Interviewer: The target is a DUF3006 domain-containing protein: METYRVLRIEEQLYGCEELPEGQPVLCDVLLENAAGERRVLPYPDAELTALDINEGDTIALTDHKLSKVK

The starting nanobody, numbered sequentially like the target, is: EVQLVESGGGVVQPGGSLRLSCAASGFIFDYHSMYWYRQAAGIERELIASISITGKTHYVDSVKGRFTISRDNSENTMYLQMNSLRAEDTGLYYCARRAGSGRSRGAGDAYWGQGTLVTVSS

Co-folded model of the target and the binder:
């Protein structure tokens, strides 16, 4: 299990309220680990909302899934 | 300070091509999605194309197949290649970066350039 800080979350379709048919709204999640290494993880916006993951949070990444660390 | 400077606009005949550039400074370009908007006279500024941090692109239907957005992260520059131009493409073209939340329902302020004018006329 590796932990990260969430530095930025950006929707891939800025300003568009209509979704492509059958496609979830994806966000690019910019993450930074304790060593200062950064990566970008595409992640569904609905899942980020359901997990209450926001910029500034600490999260864990396991098998491409995020979870909030308190 | 965040700065965005558009260039490459001009006068072109219908069916012609132009390539717009957006030179960015004052931020880590690689970590931000970038956007092209255009504004015709008497109309609200409209989003026409976007390119994500990972290079995924999206276009509105009116430009799809004719315009290509791209980015060169080593030069801190975004481009818009415009082909098969039509009179309705005339307008002021802006590049943009989000200033606040980038989430799907939380649209925020943006940083804008001055714009570069594209005129498509015979």
């Amino acid at each position: 299990m590796e932990t990260y800080r969430v530095l930025r979350i950006e929707e891939q379709l800025y300003g568009c309220e209509e979704l492509p048919e059958g496609q979830p709204v994806l966000c690019d999640v910019l993450l930074e680990n304790a060593a200062g290494e950064r990566r970008v993880l595409p992640y569904p916006d609905a899942e980020l909302t359901a997990l209450d993951i926001n910029e500034g949070d600490t999260i864990a990444l396991t098998d491409h899934k995020l979870s909030k660390v308190k | 300070e965040v700065q965005l400077v558009e260039s490459g606009g001009g006068v072109v005949q219908p069916g012609g091509s132009l390539r717009l550039s957006c030179a960015a400074s004052g931020f880590i370009f690689d970590y931000h999605s970038m956007y092209w908007y255009r504004q015709a006279a008497g109309i609200e500024r409209e989003l026409i194309a976007s390119i994500s941090i990972t290079g995924k692109t999206h276009y509105v239907d009116s430009v799809k197949g004719r315009f290509t957005i791209s980015r060169d992260n080593s030069e801190n520059t975004m481009y818009l290649q415009m082909n098969s131009l039509r009179a309705e493409d005339t307008g002021l073209y802006y590049c943009a970066r989000r200033a606040g939340s980038g989430r799907s329902r939380g649209a925020g302020d943006a940083y804008w350039g001055q714009g570069t004018l594209v005129t498509v006329s015979s």

Designer: All structures and binding effects here are computed, not measured.

Interviewer: The first step is R103F/S104N in the binder's CDR3. R103 touches target I9, forms a salt bridge with D45 and hydrogen-bonds to T49, while S104 grazes target E11. What happens?

Designer: Predicted affinity is lower, so the starting design stays. Neither new residue can be placed reliably. Losing arginine's polar contacts is a plausible cause, though the two mutations aren't separated.

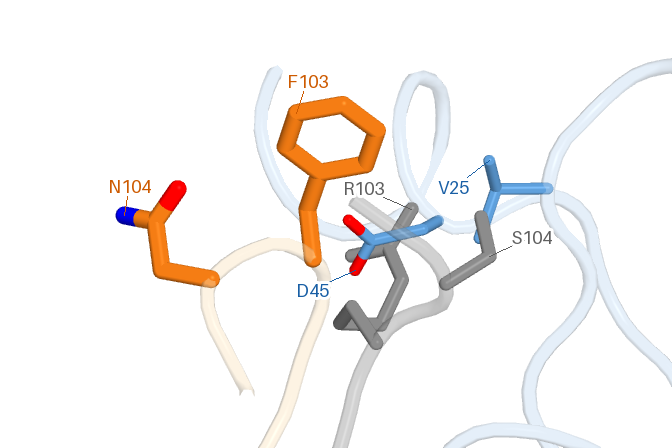
R103F/S104N with the old binder overlaid on the new pose: old side chains gray, new ones orange, and target V25 and D45 blue. Each close-up shows one of several predicted models, with close polar atoms joined by dashes; some don't hold up in repeat predictions, and the text doesn't count them.

Interviewer: What about Y31W/H58A? Binder Y31, in CDR1, rests against target L30 and R38, and H58, in CDR2, against target L13.

Designer: The pair is predicted to improve binding and is carried forward. W31 contacts target L7 and L30, A58 meets target L13 and C16, and binder I53 gains contact with target E10. Either mutation could be improving the hydrophobic fit.

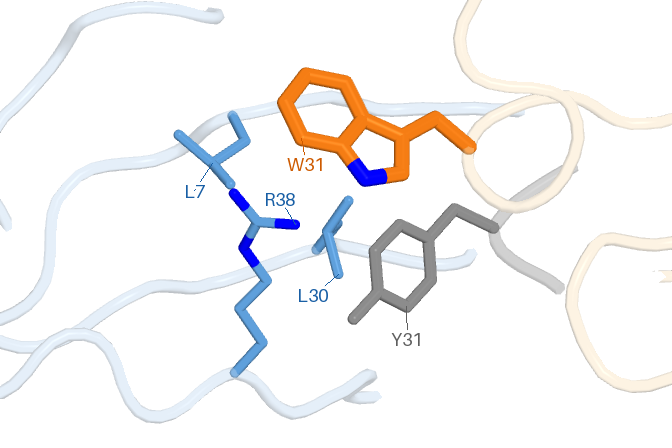
Y31W beside target L7, L30 and R38.

Interviewer: In CDR2, T54 leans on target V40. How does T54S fare?

Designer: Predicted affinity is higher, making this the best design so far. S54 hydrogen-bonds to target D28 through both backbone and side chain, and binder S52 bonds to it too. Dropping the methyl probably lets the loop settle against that carboxylate, outweighing a lost salt bridge between binder R98 and target E11.

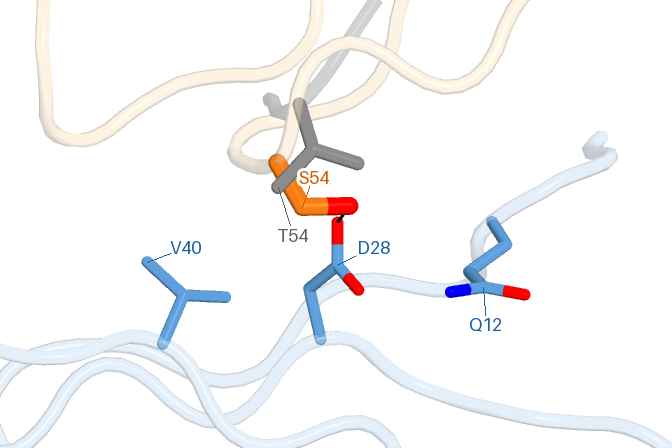
T54S with target Q12, D28 and V40.

Interviewer: S33Y/S54N changes that serine along with CDR1's S33, whose backbone and hydroxyl both bond to target E10. The result?

Designer: It is predicted to bind far worse and is dropped. Y33 reaches target D28, but N54 only brushes target V40, and binder positions 52 and 54 lose their D28 bonds. The ring may be displacing CDR2, though asparagine could share the blame.

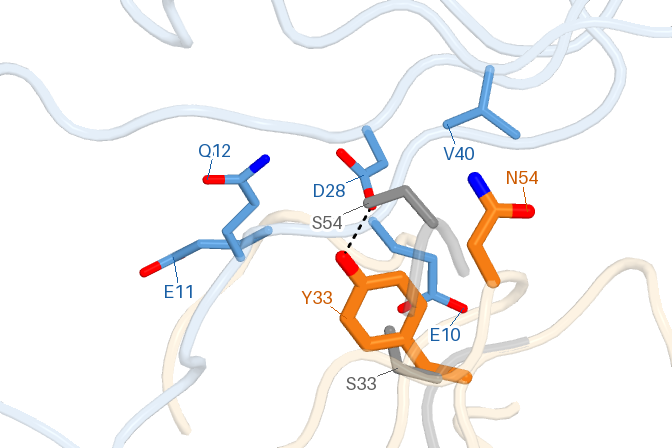
S33Y/S54N among target E10, E11, Q12, D28 and V40.

Interviewer: And S50G/Y59H in CDR2? S50 lightly touches target Q12 and C16, and Y59 makes a backbone hydrogen bond to target E17.

Designer: This is predicted to impair binding, so neither is kept. Both new residues make only faint contact, the E17 bond disappears, and binder Y35 comes off target Y14. Glycine may loosen the strand supporting this patch.

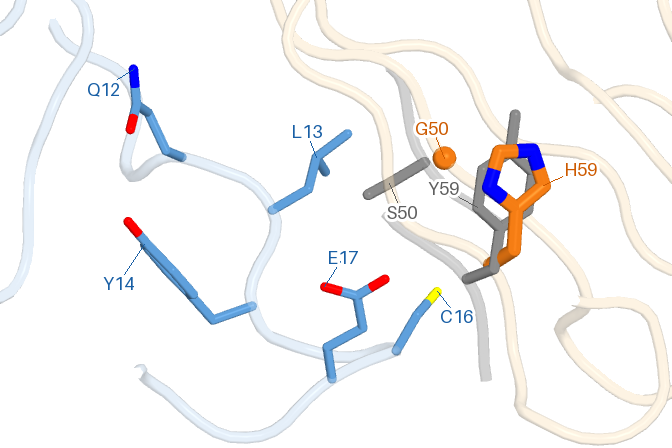
S50G/Y59H near target Q12, L13, Y14, C16 and E17.

Interviewer: Next is R103I alone. In the best design so far, this arginine holds target I9, D45 and T49, and also bonds to the target backbone at D45 and I53.

Designer: Predicted affinity is much lower, so arginine stays. I103 merely skims target N54, and binder G102 loses its backbone pairing with target E11. A short hydrophobic branch apparently cannot replace arginine's reach, charge and hydrogen-bond donors.

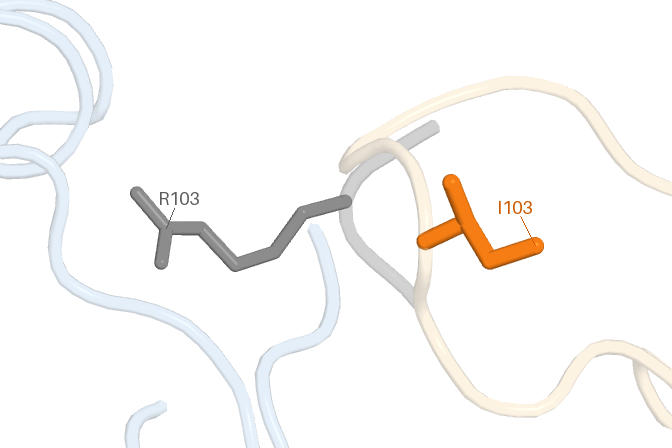
R103I with the old binder overlaid on the new pose and no target residue near enough to draw.

Interviewer: What if the lightly engaged S50 changes along with CDR3's G100, whose backbone bonds to target R8, in S50G/G100S?

Designer: That variant is predicted to bind worse and is set aside. S100 loses the R8 bond, and binder Y35 shifts from target Y14 to L13. Both variants containing S50G lose that Y14 contact, which casts suspicion on G50 without isolating it.

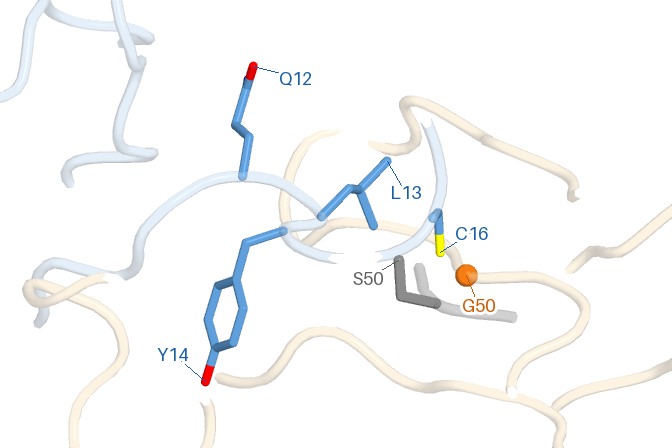
S50G with target Q12, L13, Y14 and C16.

Interviewer: S33A removes the binder hydroxyl that bonds to target E10. Does that matter?

Designer: Predicted affinity is about the same, and the mutation isn't adopted. A33 keeps the backbone bond and still sits against E10, so the hydroxyl seems dispensable.

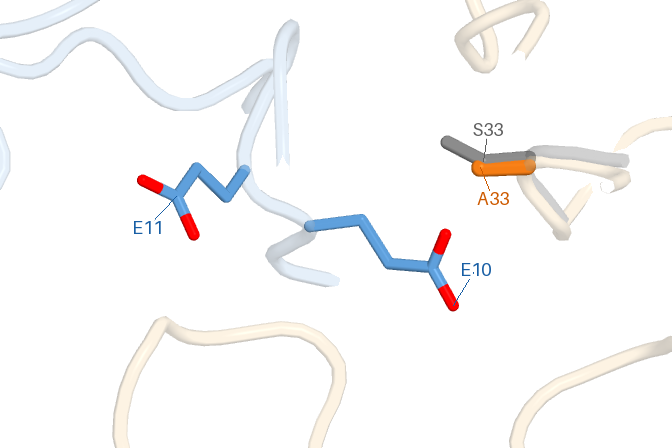
S33A beside target E10 and E11.

Interviewer: S33G/S52A removes that side chain entirely and trims CDR2's S52, which touches target Q12 and bonds to D28. What follows?

Designer: It is predicted to bind better and becomes the best design so far. G33 retains the backbone bond to target E10, A52 retains the Q12 contact, and binder R105 gains a salt bridge to target E11. Smaller residues may allow a fit worth more than two hydroxyl bonds, but neither mutation can be credited alone.

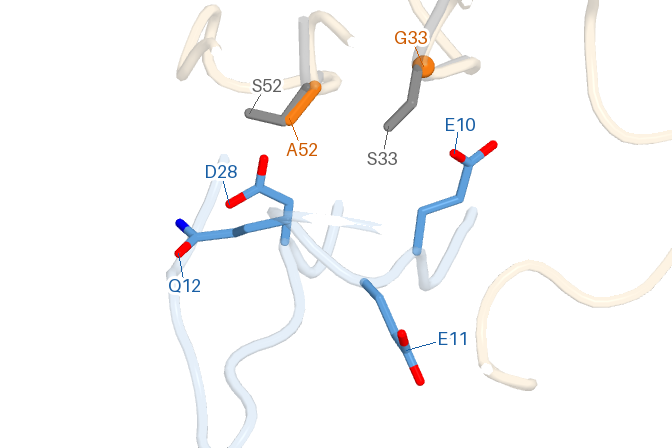
S33G/S52A with target E10, E11, Q12 and D28.

Interviewer: Then comes Y59S/R105I, changing the binder tyrosine whose backbone bonds to target E17 and the arginine now paired with target E11.

Designer: Predicted binding is essentially unchanged, and the pair isn't kept. S59 preserves the backbone bond, which needs no ring. I105 has no stable contact, suggesting that the salt bridge contributes little.

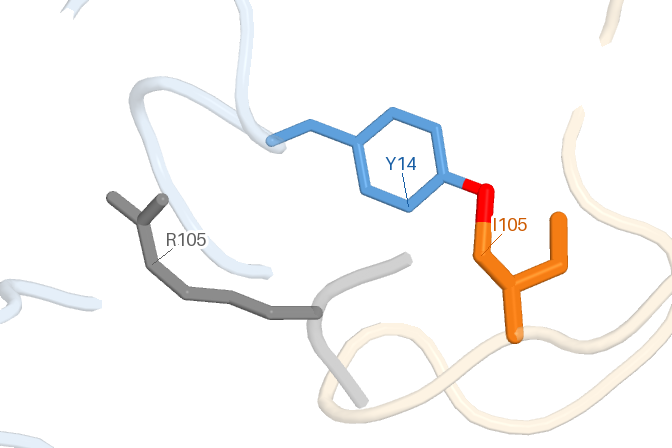
R105I near target Y14, with the old binder overlaid on the new pose.

Interviewer: In CDR2, K56 lies against target Q12 and T57 just reaches target E17. What does K56N/T57V do?

Designer: It lowers predicted affinity and is discarded. N56 only grazes target Q12 and L13, and V57 grazes L13. Lysine's long chain may provide packing that asparagine cannot, although valine's part is unresolved.

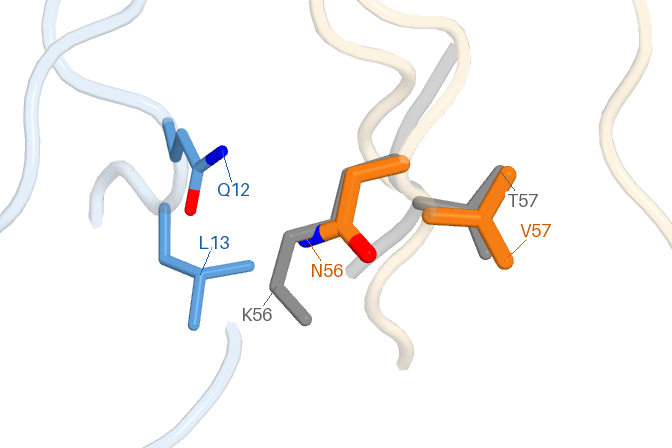
K56N/T57V beside target Q12 and L13.

Interviewer: Binder A52 also touches target Q12. How about A52E?

Designer: Binding is predicted to be far worse, so alanine remains. E52 keeps that contact and bonds to the backbone of target L13, but brings its negative charge close to target D28. Repulsion probably outweighs the new bond, and binder contacts with target Y14 and E17 are also lost.

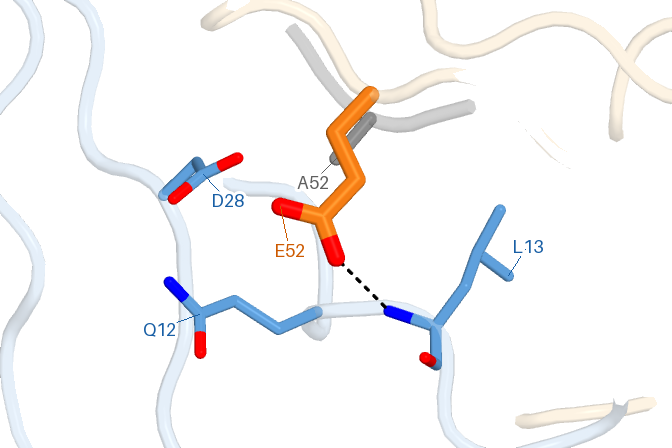
A52E with target Q12, L13 and D28.

Interviewer: CDR1's Y35 hydrogen-bonds to target E10 and sits against Y14. What is the verdict on Y35E?

Designer: Predicted affinity is lower, and tyrosine is retained. E35 scarcely reaches target Y14, while binder G100 and G102 lose their backbone bonds. A carboxylate seems a poor substitute for a ring and a donor hydroxyl beside this acidic strand.

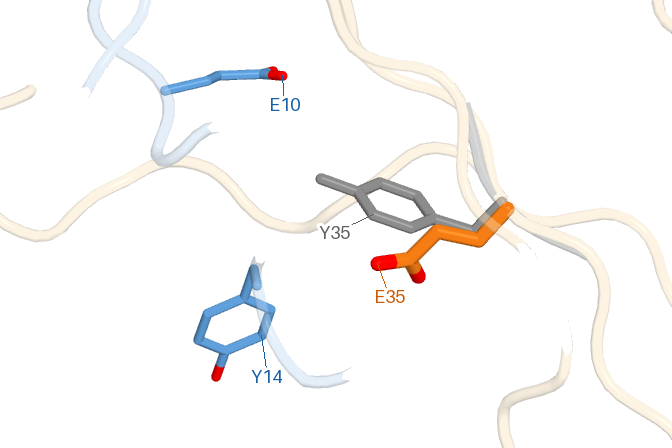
Y35E near target E10 and Y14.

Interviewer: G33L/G100R replaces two binder glycines whose backbones bond to target E10 and R8, respectively. With what effect?

Designer: It is predicted to impair binding severely, so both glycines stay. L33 keeps its backbone bond and presses on target E10 and E11, but binder Y35 loses its hold on target E10 and Y14. R100 finds no lasting partner. Bulk at either site could be responsible.

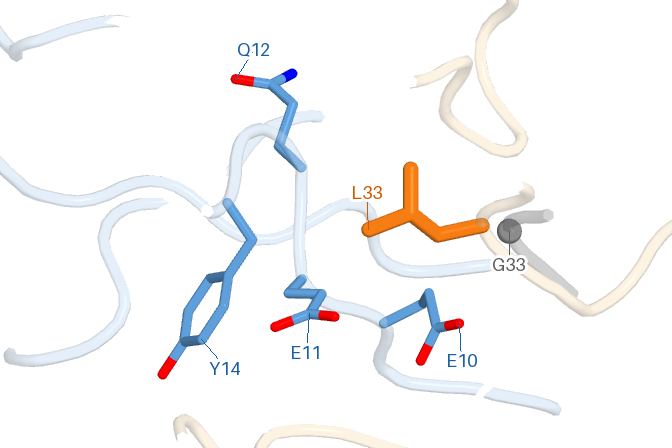
G33L among target E10, E11, Q12 and Y14.

Interviewer: And W31Y/H32Y in CDR1? W31 now covers target L7, L30 and R38, while H32 brushes target R8 and E10.

Designer: There is little predicted difference, so the best design so far stands. Y31 covers the same patch and adds a hydrogen bond to target R38, while Y32 rests on target R8. Either aromatic seems workable at 31, unless Y32 is offsetting a loss.

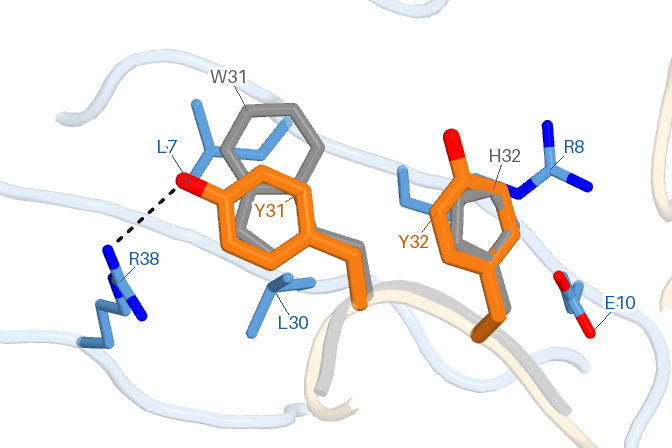
W31Y/H32Y with target L7, R8, E10, L30 and R38.

Interviewer: W31Y/S54T combines that same swap at 31 with a change to the binder serine bonded to target D28. How does it compare?

Designer: It is predicted to bind worse and isn't adopted. Y31 keeps the same partners, and T54 keeps both D28 bonds while touching target V40. The contacts don't explain the decline, though it agrees with the earlier preference for serine at 54.

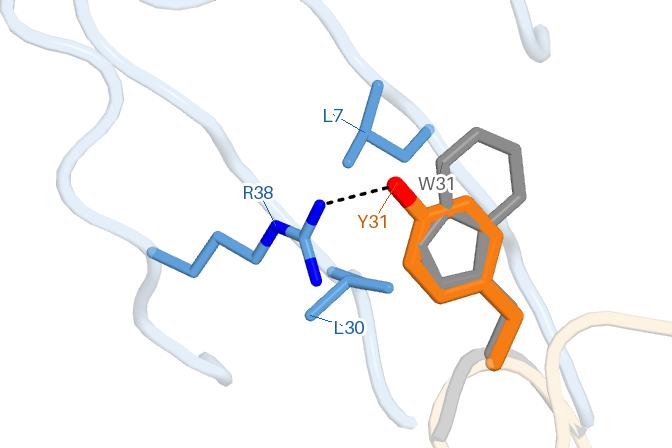
W31Y beside target L7, L30 and R38.

Interviewer: What about G33H alone, where the binder's glycine offers just its backbone bond to target E10?

Designer: Predicted affinity is far lower, so glycine is kept. H33 adds contacts with target E10, E11 and D28, yet binder Y35 loses target E10 and Y14, and binder A52 loses target Q12. As suspected for tyrosine and leucine, bulk here probably wedges neighboring contacts apart.

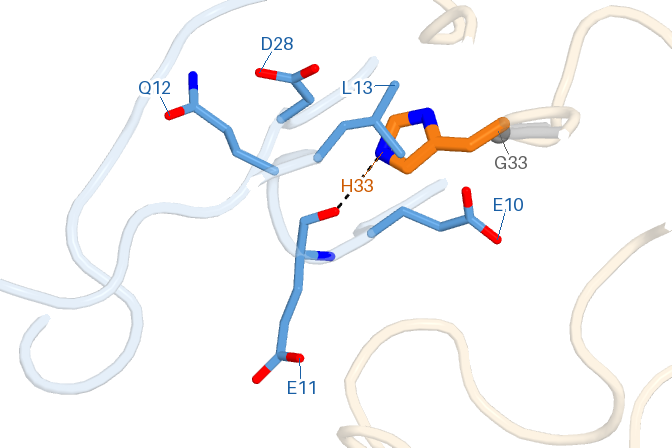
G33H among target E10, E11, Q12, L13 and D28.

Interviewer: Which design is best overall?

Designer: The one carrying Y31W/S33G/S52A/T54S/H58A. It is predicted to bind far better than the start, with moderate confidence in the modelled interface. Its sequence is: EVQLVESGGGVVQPGGSLRLSCAASGFIFDWHGMYWYRQAAGIERELIASIAISGKTAYVDSVKGRFTISRDNSENTMYLQMNSLRAEDTGLYYCARRAGSGRSRGAGDAYWGQGTLVTVSS

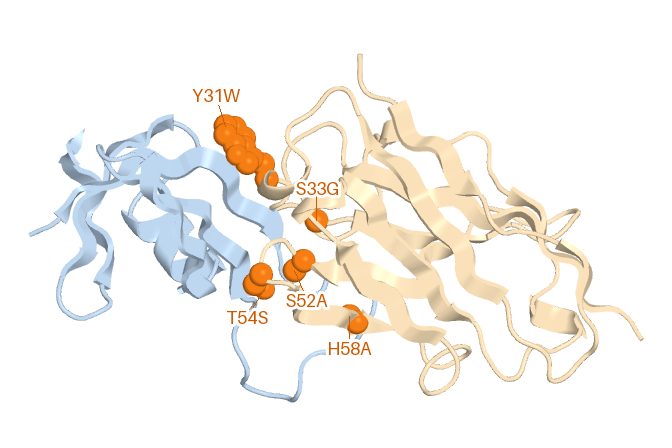
The final complex, with the target pale blue, the binder pale orange and side chains that differ from the start as orange spheres.

Interviewer: So what does this target want from a binder?

Designer: The predictions favor a close fit along the target's R8 to E17 stretch, secured partly by backbone bonds from binder positions 33, 59, 100 and 102. Around it, they favor an aromatic at 31 over target L7 and L30, tyrosine at 35 for target E10 and Y14, serine at 54 for target D28, and arginine at 103 for target D45 and T49. Positions 33 and 52 fare best small, while alanine at 58 and lysine at 56 have support only from paired mutations. The changes to avoid, on these predictions, are bulk at 33, negative charge at 35 or 52, and a hydrophobic replacement for R103.